Target, Cytidyltransferase-like domain-containing protein: MRVLIFGTFDRLHPGHRFVLDEAQKRGDLTVVVARDRTVQRCKGKLPAQSEDERKSAVSQMMPTAQVILGDTDDYLRPVRELAPELILLGYDQTLPKGVRMEDLPCPFERLPAFHPERFKSSLQGCG

Starting minibinder: SEEERIRAAAEEIVFKLSQKENEYSLRWNELKREGSSGREAGIYANALRRAERAYIRVFERYLQ

Co-folded model of the target and the binder:
């Protein structure tokens, strides 16, 4: 089963590891790392690490997952191209502005939290 | 403590809401694949939207 998760994944911590491990249990995982411009547009500031650094860090943490950069203008382009069977959301994640859960072309599942009082998942897209 | 009790209750609420979100998402997609009428599909789309809003409200108020 092809599964997809979006996120910023800035300064990886155990909460990110937990969420990615849970996601990998669901199937063949693709991780879409938000581009710097996407994060800046949504949050008004750049991440601490560049998109290439964040992508590389996720790839090192999850060597069996496919890790790609997202699309600056079309948040759902990777969804259409990959055609995932399940989209995964972190416990603290919201969809980008203009994208609602009922607009997704496949089911989604929200993943459980790991010590959310200590670690935010940092999976938020635009929104 | 009272803060710990409030947080635990909020965590239980968002967990139950996430289960509803997951269920409604599955049903919504089943109806779309079947080509079902907009009435039944609309019921689940609205339920999903309401569950998402409730999740976000509780999370932002108590868990962020």
């Amino acid at each position: 089963m092809r599964v997809l998760i979006f996120g910023t994944f800035d300064r990886l911590h155990p909460g990110h590891r937990f969420v990615l491990d849970e996601a990998q249990k669901r199937g063949d995982l693709t991780v879409v790392v938000a581009r710097d411009r996407t994060v800046q547009r949504c949050k008004g500031k750049l991440p601490a690490q560049s998109e290439d650094e964040r992508k590389s860090a996720v790839s090192q943490m999850m060597p069996t997952a496919q890790v790609i950069l997202g699309d600056t203008d079309d948040y759902l382009r990777p969804v259409r191209e990959l055609a995932p069977e399940l989209i995964l959301l972190g416990y603290d994640q919201t969809l980008p502005k203009g994208v609602r859960m009922e607009d997704l072309p496949c089911p989604f599942e929200r993943l459980p939290a790991f010590h959310p009082e200590r670690f935010k998942s940092s999976l938020q897209g635009c929104g | 403590s009272e803060e710990e009790r409030i947080r635990a209750a909020a965590e239980e609420i968002v967990f139950k809401l996430s289960q509803k979100e997951n269920e409604y998402s599955l049903r919504w997609n089943e109806l779309k694949r079947e080509g079902s009428s907009g009435r039944e599909a609309g019921i689940y789309a609205n339920a999903l939207r309401r569950a998402e809003r409730a999740y976000i409200r509780v999370f932002e108020r108590y868990l962020q």

All structures and effects of mutations described here are computed predictions, not measurements.

## Mutant 1

Problem: The starting binder is the first incumbent, or best design so far. If E21I+W28H+N29V were the only difference, would predicted binding remain the same?

Solution: No, it would decrease. On the binder's first helix, E21 forms a salt bridge with target R110, while W28 and N29 rest against target E102, C106 and P107. Isoleucine cannot keep that bridge, but the mutant has no reliable placement, and no single mutation can be blamed.

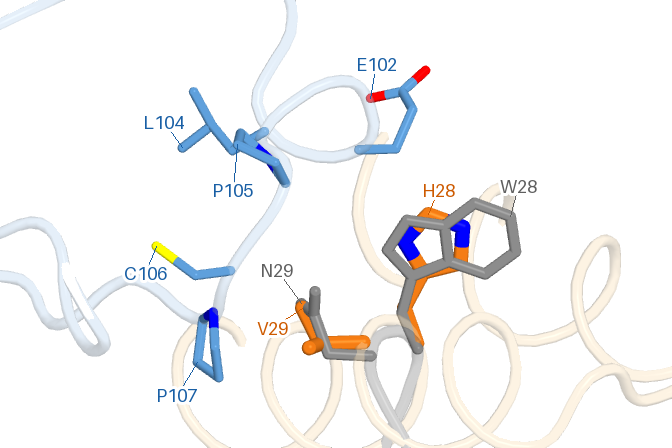
N29V+W28H overlaid on the incumbent's pose near target E102 and L104 to P107, with old side chains gray, new ones orange and target residues blue. Dashes in these pictures mark polar contacts in a single prediction; some don't hold up in repeat predictions, and the text doesn't count them.

## Mutant 2

Problem: Compare E21K with the incumbent: which is predicted to bind more tightly?

Solution: The incumbent, by far. Binder E21 lies against target F108 and pairs with R110, both on a strand. Lysine reverses the charge and probably repels the arginine, although the mutant's binding geometry is uncertain.

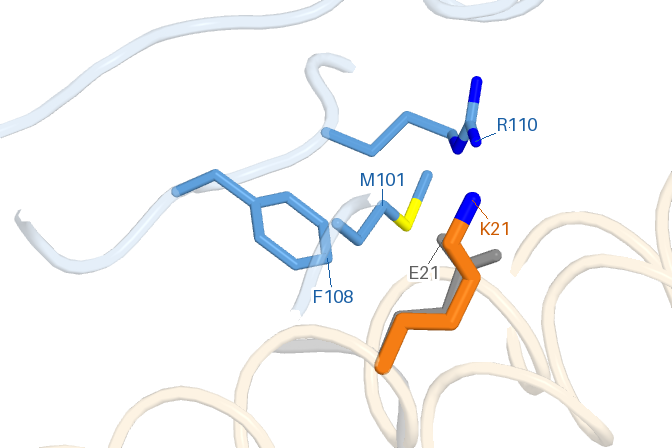
E21K overlaid on the incumbent's pose near target M101, F108 and R110.

## Mutant 3

Problem: Does R7K+S25R+L26M help or hurt predicted binding?

Solution: It hurts greatly. Binder R7 and L26 touch target E117 and P107 respectively, and binder S25 hydrogen-bonds to the backbone of target F108. Arginine may be too large for the serine's place, but the mutations come together and the new contacts cannot be trusted.

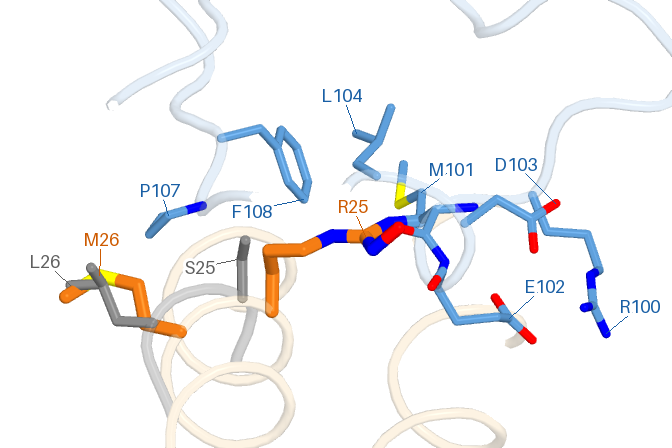
S25R+L26M near target R100 to L104, P107 and F108.

## Mutant 4

Problem: Is E21I+R49K+E52H predicted to bind more tightly than the incumbent?

Solution: No, far less tightly. On the binder's second helix, R49 pairs with target E102 and E52 touches target M101. No dependable complex emerges for the mutant. Lysine retains the positive charge, so losing the bridge from binder E21 to target R110 is a likelier cause, though unproven.

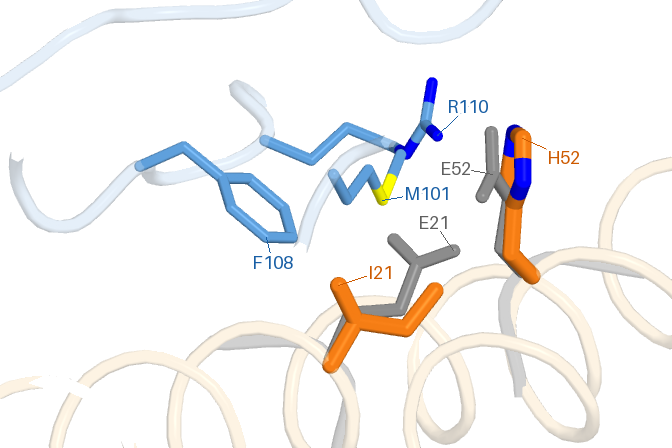
E52H+E21I overlaid on the incumbent's pose near target M101, F108 and R110.

## Mutant 5

Problem: Is E11Y predicted to be a poorer binder than the incumbent?

Solution: No, a far better one, and it becomes the incumbent. Binder E11, on the first helix, only grazes target P116. Tyrosine lies against target A113 and P116 and hydrogen-bonds to the A113 backbone, suggesting that this loop suits a ring with a polar tip. Elsewhere, binder R7 gains hydrogen bonds to the loop's backbone, and binder E3 pairs with target K120.

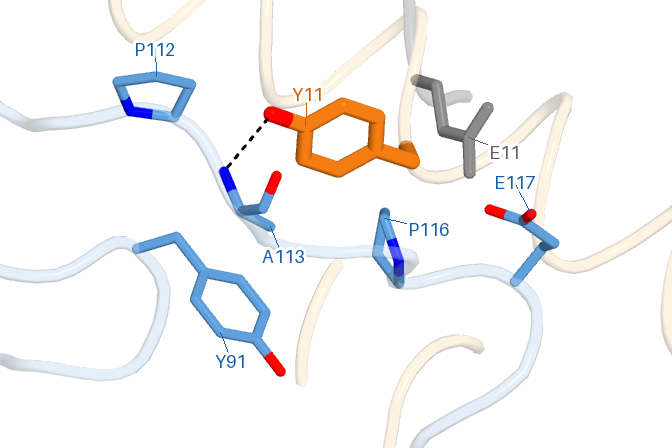
E11Y near target Y91, A113, P116 and E117.

## Mutant 6

Problem: If E21I+S25A+L48G+F59V were the only difference from the incumbent, would predicted binding remain the same?

Solution: No, it would fall sharply. The mutations remove the charge that pairs with target R110, the hydroxyl beside target F108, and bulk against target M101, F108, Y91 and D92. Glycine may also loosen the second helix. With the mutant's position unresolved, any of these could matter.

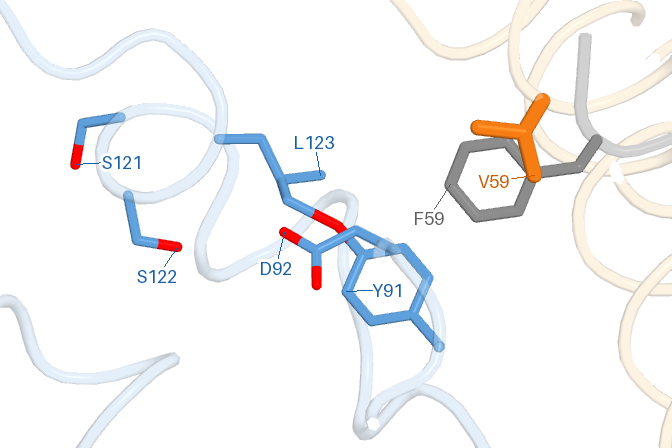
F59V near target Y91, D92 and S121 to L123.

## Mutant 7

Problem: Compare E21D with the incumbent: which is expected to bind more tightly?

Solution: The incumbent, by a wide margin. Aspartate still touches target F108 and pairs with R110, but binder R7 loses hydrogen bonds to the target backbone and binder I56 leaves target L123. The shorter side chain may keep its bridge only by shifting the binder, so reach seems to matter alongside charge.

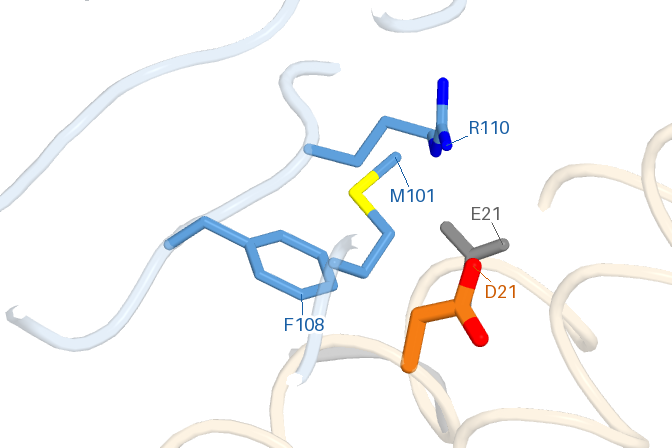
E21D near target M101, F108 and R110.

## Mutant 8

Problem: Does W28L+N29H+Y55R help or hurt predicted binding?

Solution: It helps, and all three mutations enter the incumbent. Binder H29 keeps asparagine's contacts with target C106 and P107, adds P105, and hydrogen-bonds to the backbone of L104 and C106. Binder L28 still touches target E102. Binder R55 gives up tyrosine's hydrogen bond to target Y91 and approaches the positive target R110. Histidine's bonds could explain the gain, but this mutant does not isolate them.

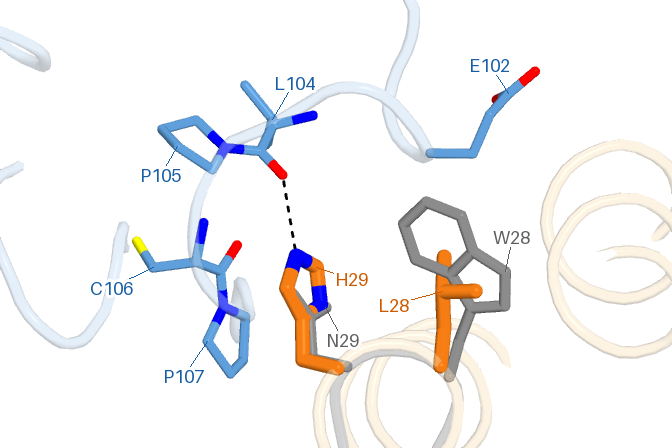
N29H+W28L near target E102 and L104 to P107.

## Mutant 9

Problem: Is H29V predicted to bind more tightly than the incumbent?

Solution: No, less tightly. Valine still meets target C106 and P107, but loses P105 and the hydrogen bonds to the L104 and C106 backbone. Histidine's compact polar ring probably fits this loop better than a nonpolar branch does.

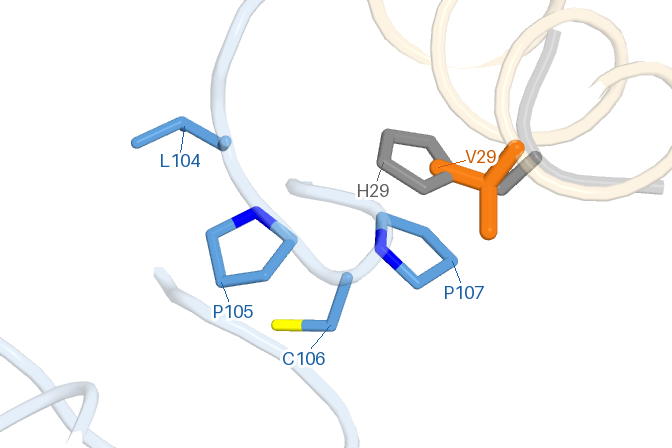
H29V near target L104, P105, C106 and P107.

## Mutant 10

Problem: Is L63R expected to be a poorer binder than the incumbent?

Solution: Yes, much poorer. In the binder's tail, L63 brushes target E117, whereas arginine brushes target K120. Binder R7 and Y11 lose their salt bridge and hydrogen bond, respectively, to target E117. The added charge may disturb this region, though such faint contacts hardly explain so large a drop.

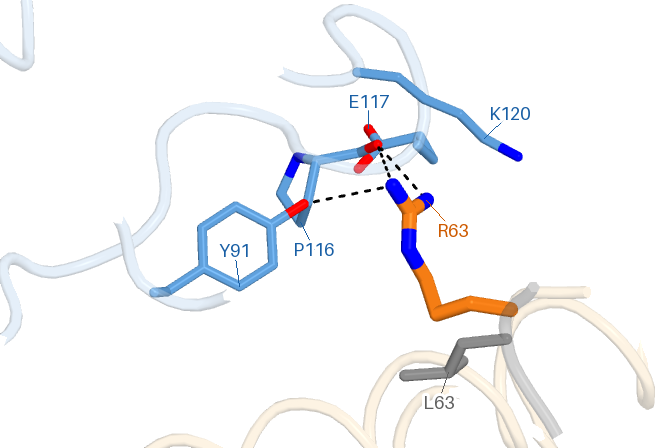
L63R near target Y91, P116, E117 and K120.

## Mutant 11

Problem: If Y11W+S25R+H29K+A45K were the only difference from the incumbent, would predicted binding remain the same?

Solution: No, it would drop steeply. Binder Y11, S25 and H29 all hydrogen-bond to the target, and the small A45 sits against target E102. Every replacement is longer or bulkier, so crowding is plausible, but no trustworthy arrangement is available to confirm it.

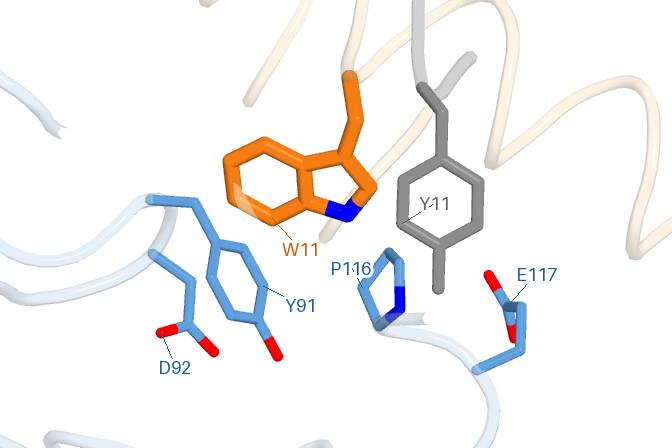
Y11W near target Y91, D92, P116 and E117.

## Mutant 12

Problem: Compare Y11M+F15Y+L28A+E52R with the incumbent: which is predicted to bind more tightly?

Solution: The incumbent, by far. Binder Y11 and F15 both lean on target Y91, L28 meets target E102, and E52 skims target M101. Losing the ring at position 11 and trimming position 28 may cost packing, but where the mutant sits is unclear.

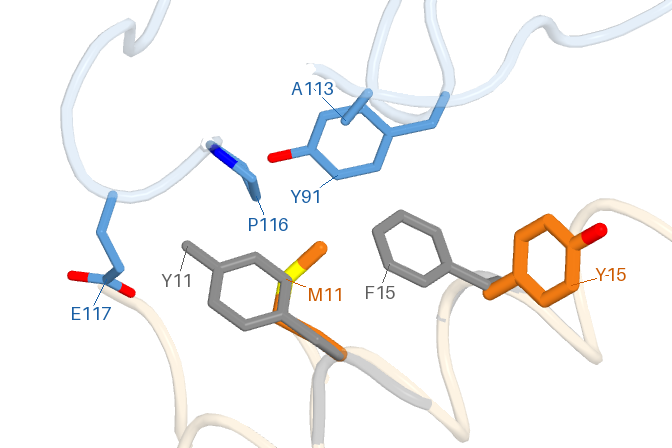
Y11M+F15Y overlaid on the incumbent's pose near target Y91, A113, P116 and E117.

## Mutant 13

Problem: Does Y11E+F15I+L26R+H29F help or hurt predicted binding?

Solution: It hurts badly. Binder E11 again scarcely reaches target P116, I15 loses phenylalanine's contacts with target Y91 and A113, and R26 finds no lasting partner. Binder F29 covers target P105 to P107 but lacks histidine's hydrogen bonds. Undoing E11Y probably contributes, given that mutation's large effect alone.

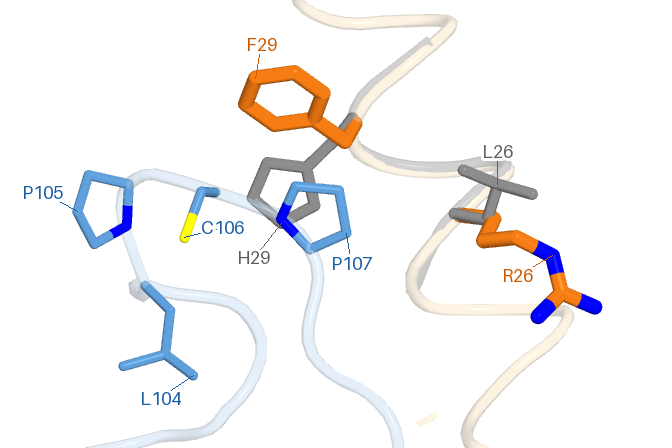
H29F+L26R near target L104, P105, C106 and P107.

## Mutant 14

Problem: Is F15V+S18W+L48I expected to bind more tightly than the incumbent?

Solution: No, much less tightly. Binder W18 spreads over target Y91 and R110 to P112 but loses serine's hydrogen bond to the Y91 backbone. Binder V15 falls out of contact, and I48 no longer reaches target E102. Tryptophan's broader contact evidently does not rescue this combination, and its bulk may displace neighbors.

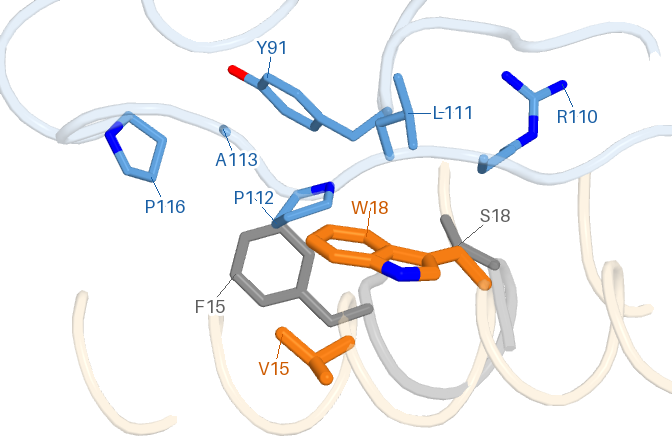
S18W+F15V near target Y91 and R110 to A113.

## Mutant 15

Problem: Is R55Q predicted to be a poorer binder than the incumbent?

Solution: Yes, poorer. Glutamine replaces a like-charge encounter with target R110 by a hydrogen bond, so the local contacts do not explain the result. The cost may lie elsewhere: binder V14 and S18 lose contacts with target Y91, and binder E21 packs less against target R110.

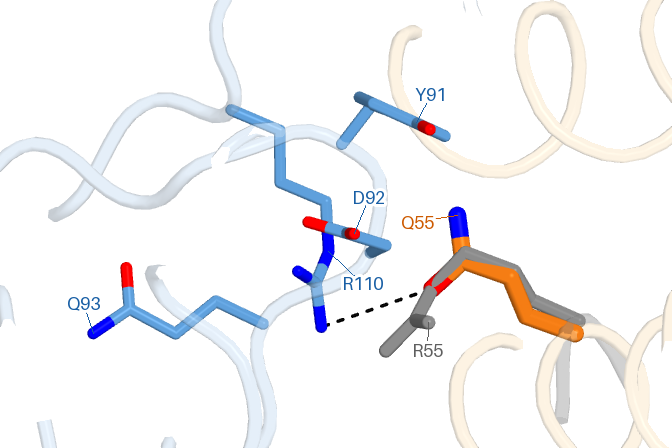
R55Q near target Y91, D92, Q93 and R110.

## Mutant 16

Problem: If L28W+L48Q+F59I+L63M were the only difference from the incumbent, would predicted binding remain the same?

Solution: No, it would increase, and all four mutations are carried forward. Binder W28 reaches target M101 as well as E102, and M63 settles on target Y91, which leucine did not. Binder Q48 keeps target M101 and F108 but leaves E102, while binder I59 keeps target Y91 and D92. Added nonpolar packing may be responsible, though the credit cannot be divided.

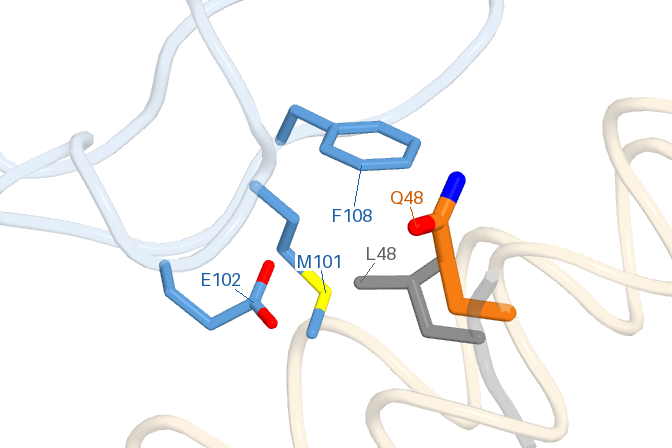
L48Q near target M101, E102 and F108.

## Mutant 17

Problem: Compare H29R with the incumbent: which is predicted to bind more tightly?

Solution: The incumbent, by a large margin. Like histidine, arginine hydrogen-bonds to the backbone of target L104 and C106 and touches P107. However, binder S25 loses its hydrogen bond to target F108, and binder E21 packs less against target R110. The longer side chain may satisfy the loop at the expense of the neighboring strand.

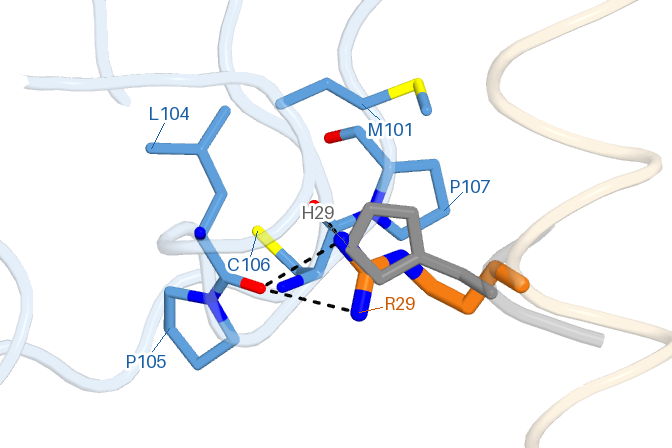
H29R near target M101 and L104 to P107.

## Mutant 18

Problem: Does R7N+Y11F+W28K+I56Q help or hurt predicted binding?

Solution: It hurts severely. Binder N7 loses arginine's hydrogen bonds to target P116 and E117. Binder F11 still touches target Y91 and P116 but, lacking the hydroxyl, makes no bond to A113. Binder K28 trades tryptophan's packing for a hydrogen bond to the target E102 backbone, and Q56 hardly meets target T94. These losses probably add up.

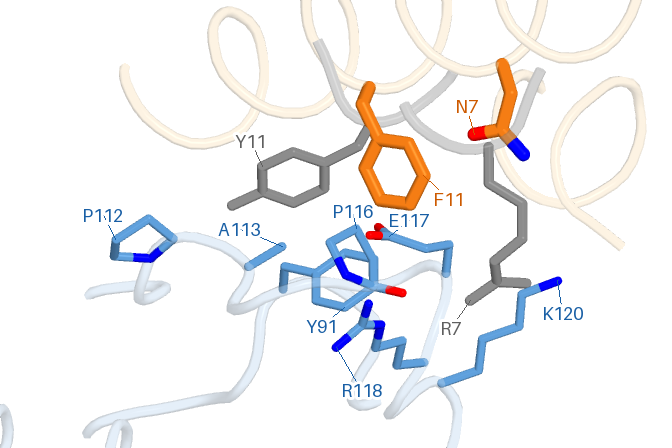
Y11F+R7N near target Y91, A113, P116, E117 and K120.

## Mutant 19

Problem: Is G42A predicted to bind more tightly than the incumbent?

Solution: No, about as tightly, so the incumbent stays. Neither glycine nor alanine at this second-helix position makes lasting contact with the target. Alanine generally favors helices, but that brings no evident benefit here.

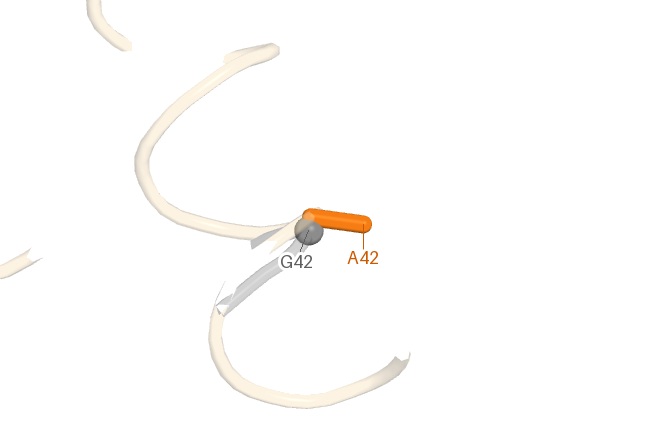
G42A, with no target residue near enough to be drawn.

## What the predictions favor

The best design overall carries E11Y+N29H+L48Q+Y55R+F59I+L63M, with W28 restored. Its interface is confidently modelled, and it is predicted to bind far better than the starting design.

Final sequence: SEEERIRAAAYEIVFKLSQKENEYSLRWHELKREGSSGREAGIYANAQRRAERARIRVIERYMQ

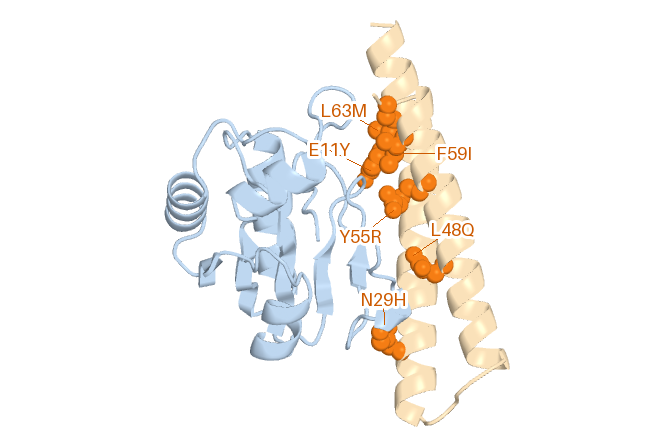
The whole final complex, with the target pale blue, the binder pale orange and side chains that differ from the start as orange spheres.

Along the target's F108 to R110 strand, the predictions favor glutamate at binder position 21, where both charge and length appear to count. Serines at binder positions 18 and 25 accompany it, with N22 and S25 hydrogen-bonding to the strand's backbone. On one side, the target's A113 to E117 loop suits tyrosine at binder position 11, supported by R7. On the other, the target's L104 to P107 loop suits histidine at binder position 29.

Arginine is preferred to glutamine at binder position 55, despite nearby target R110. Binder W28 and Q48 cover target M101, and binder I59 and M63 cover target Y91, although these four are supported only as a group.

The predictions argue against lysine or aspartate at binder position 21, valine or arginine at 29, and arginine at 63. Bulky residues at 18 and 25 also look risky, on the evidence of combined mutations alone. Above all, avoid side chains that satisfy one target residue while loosening the contacts around it.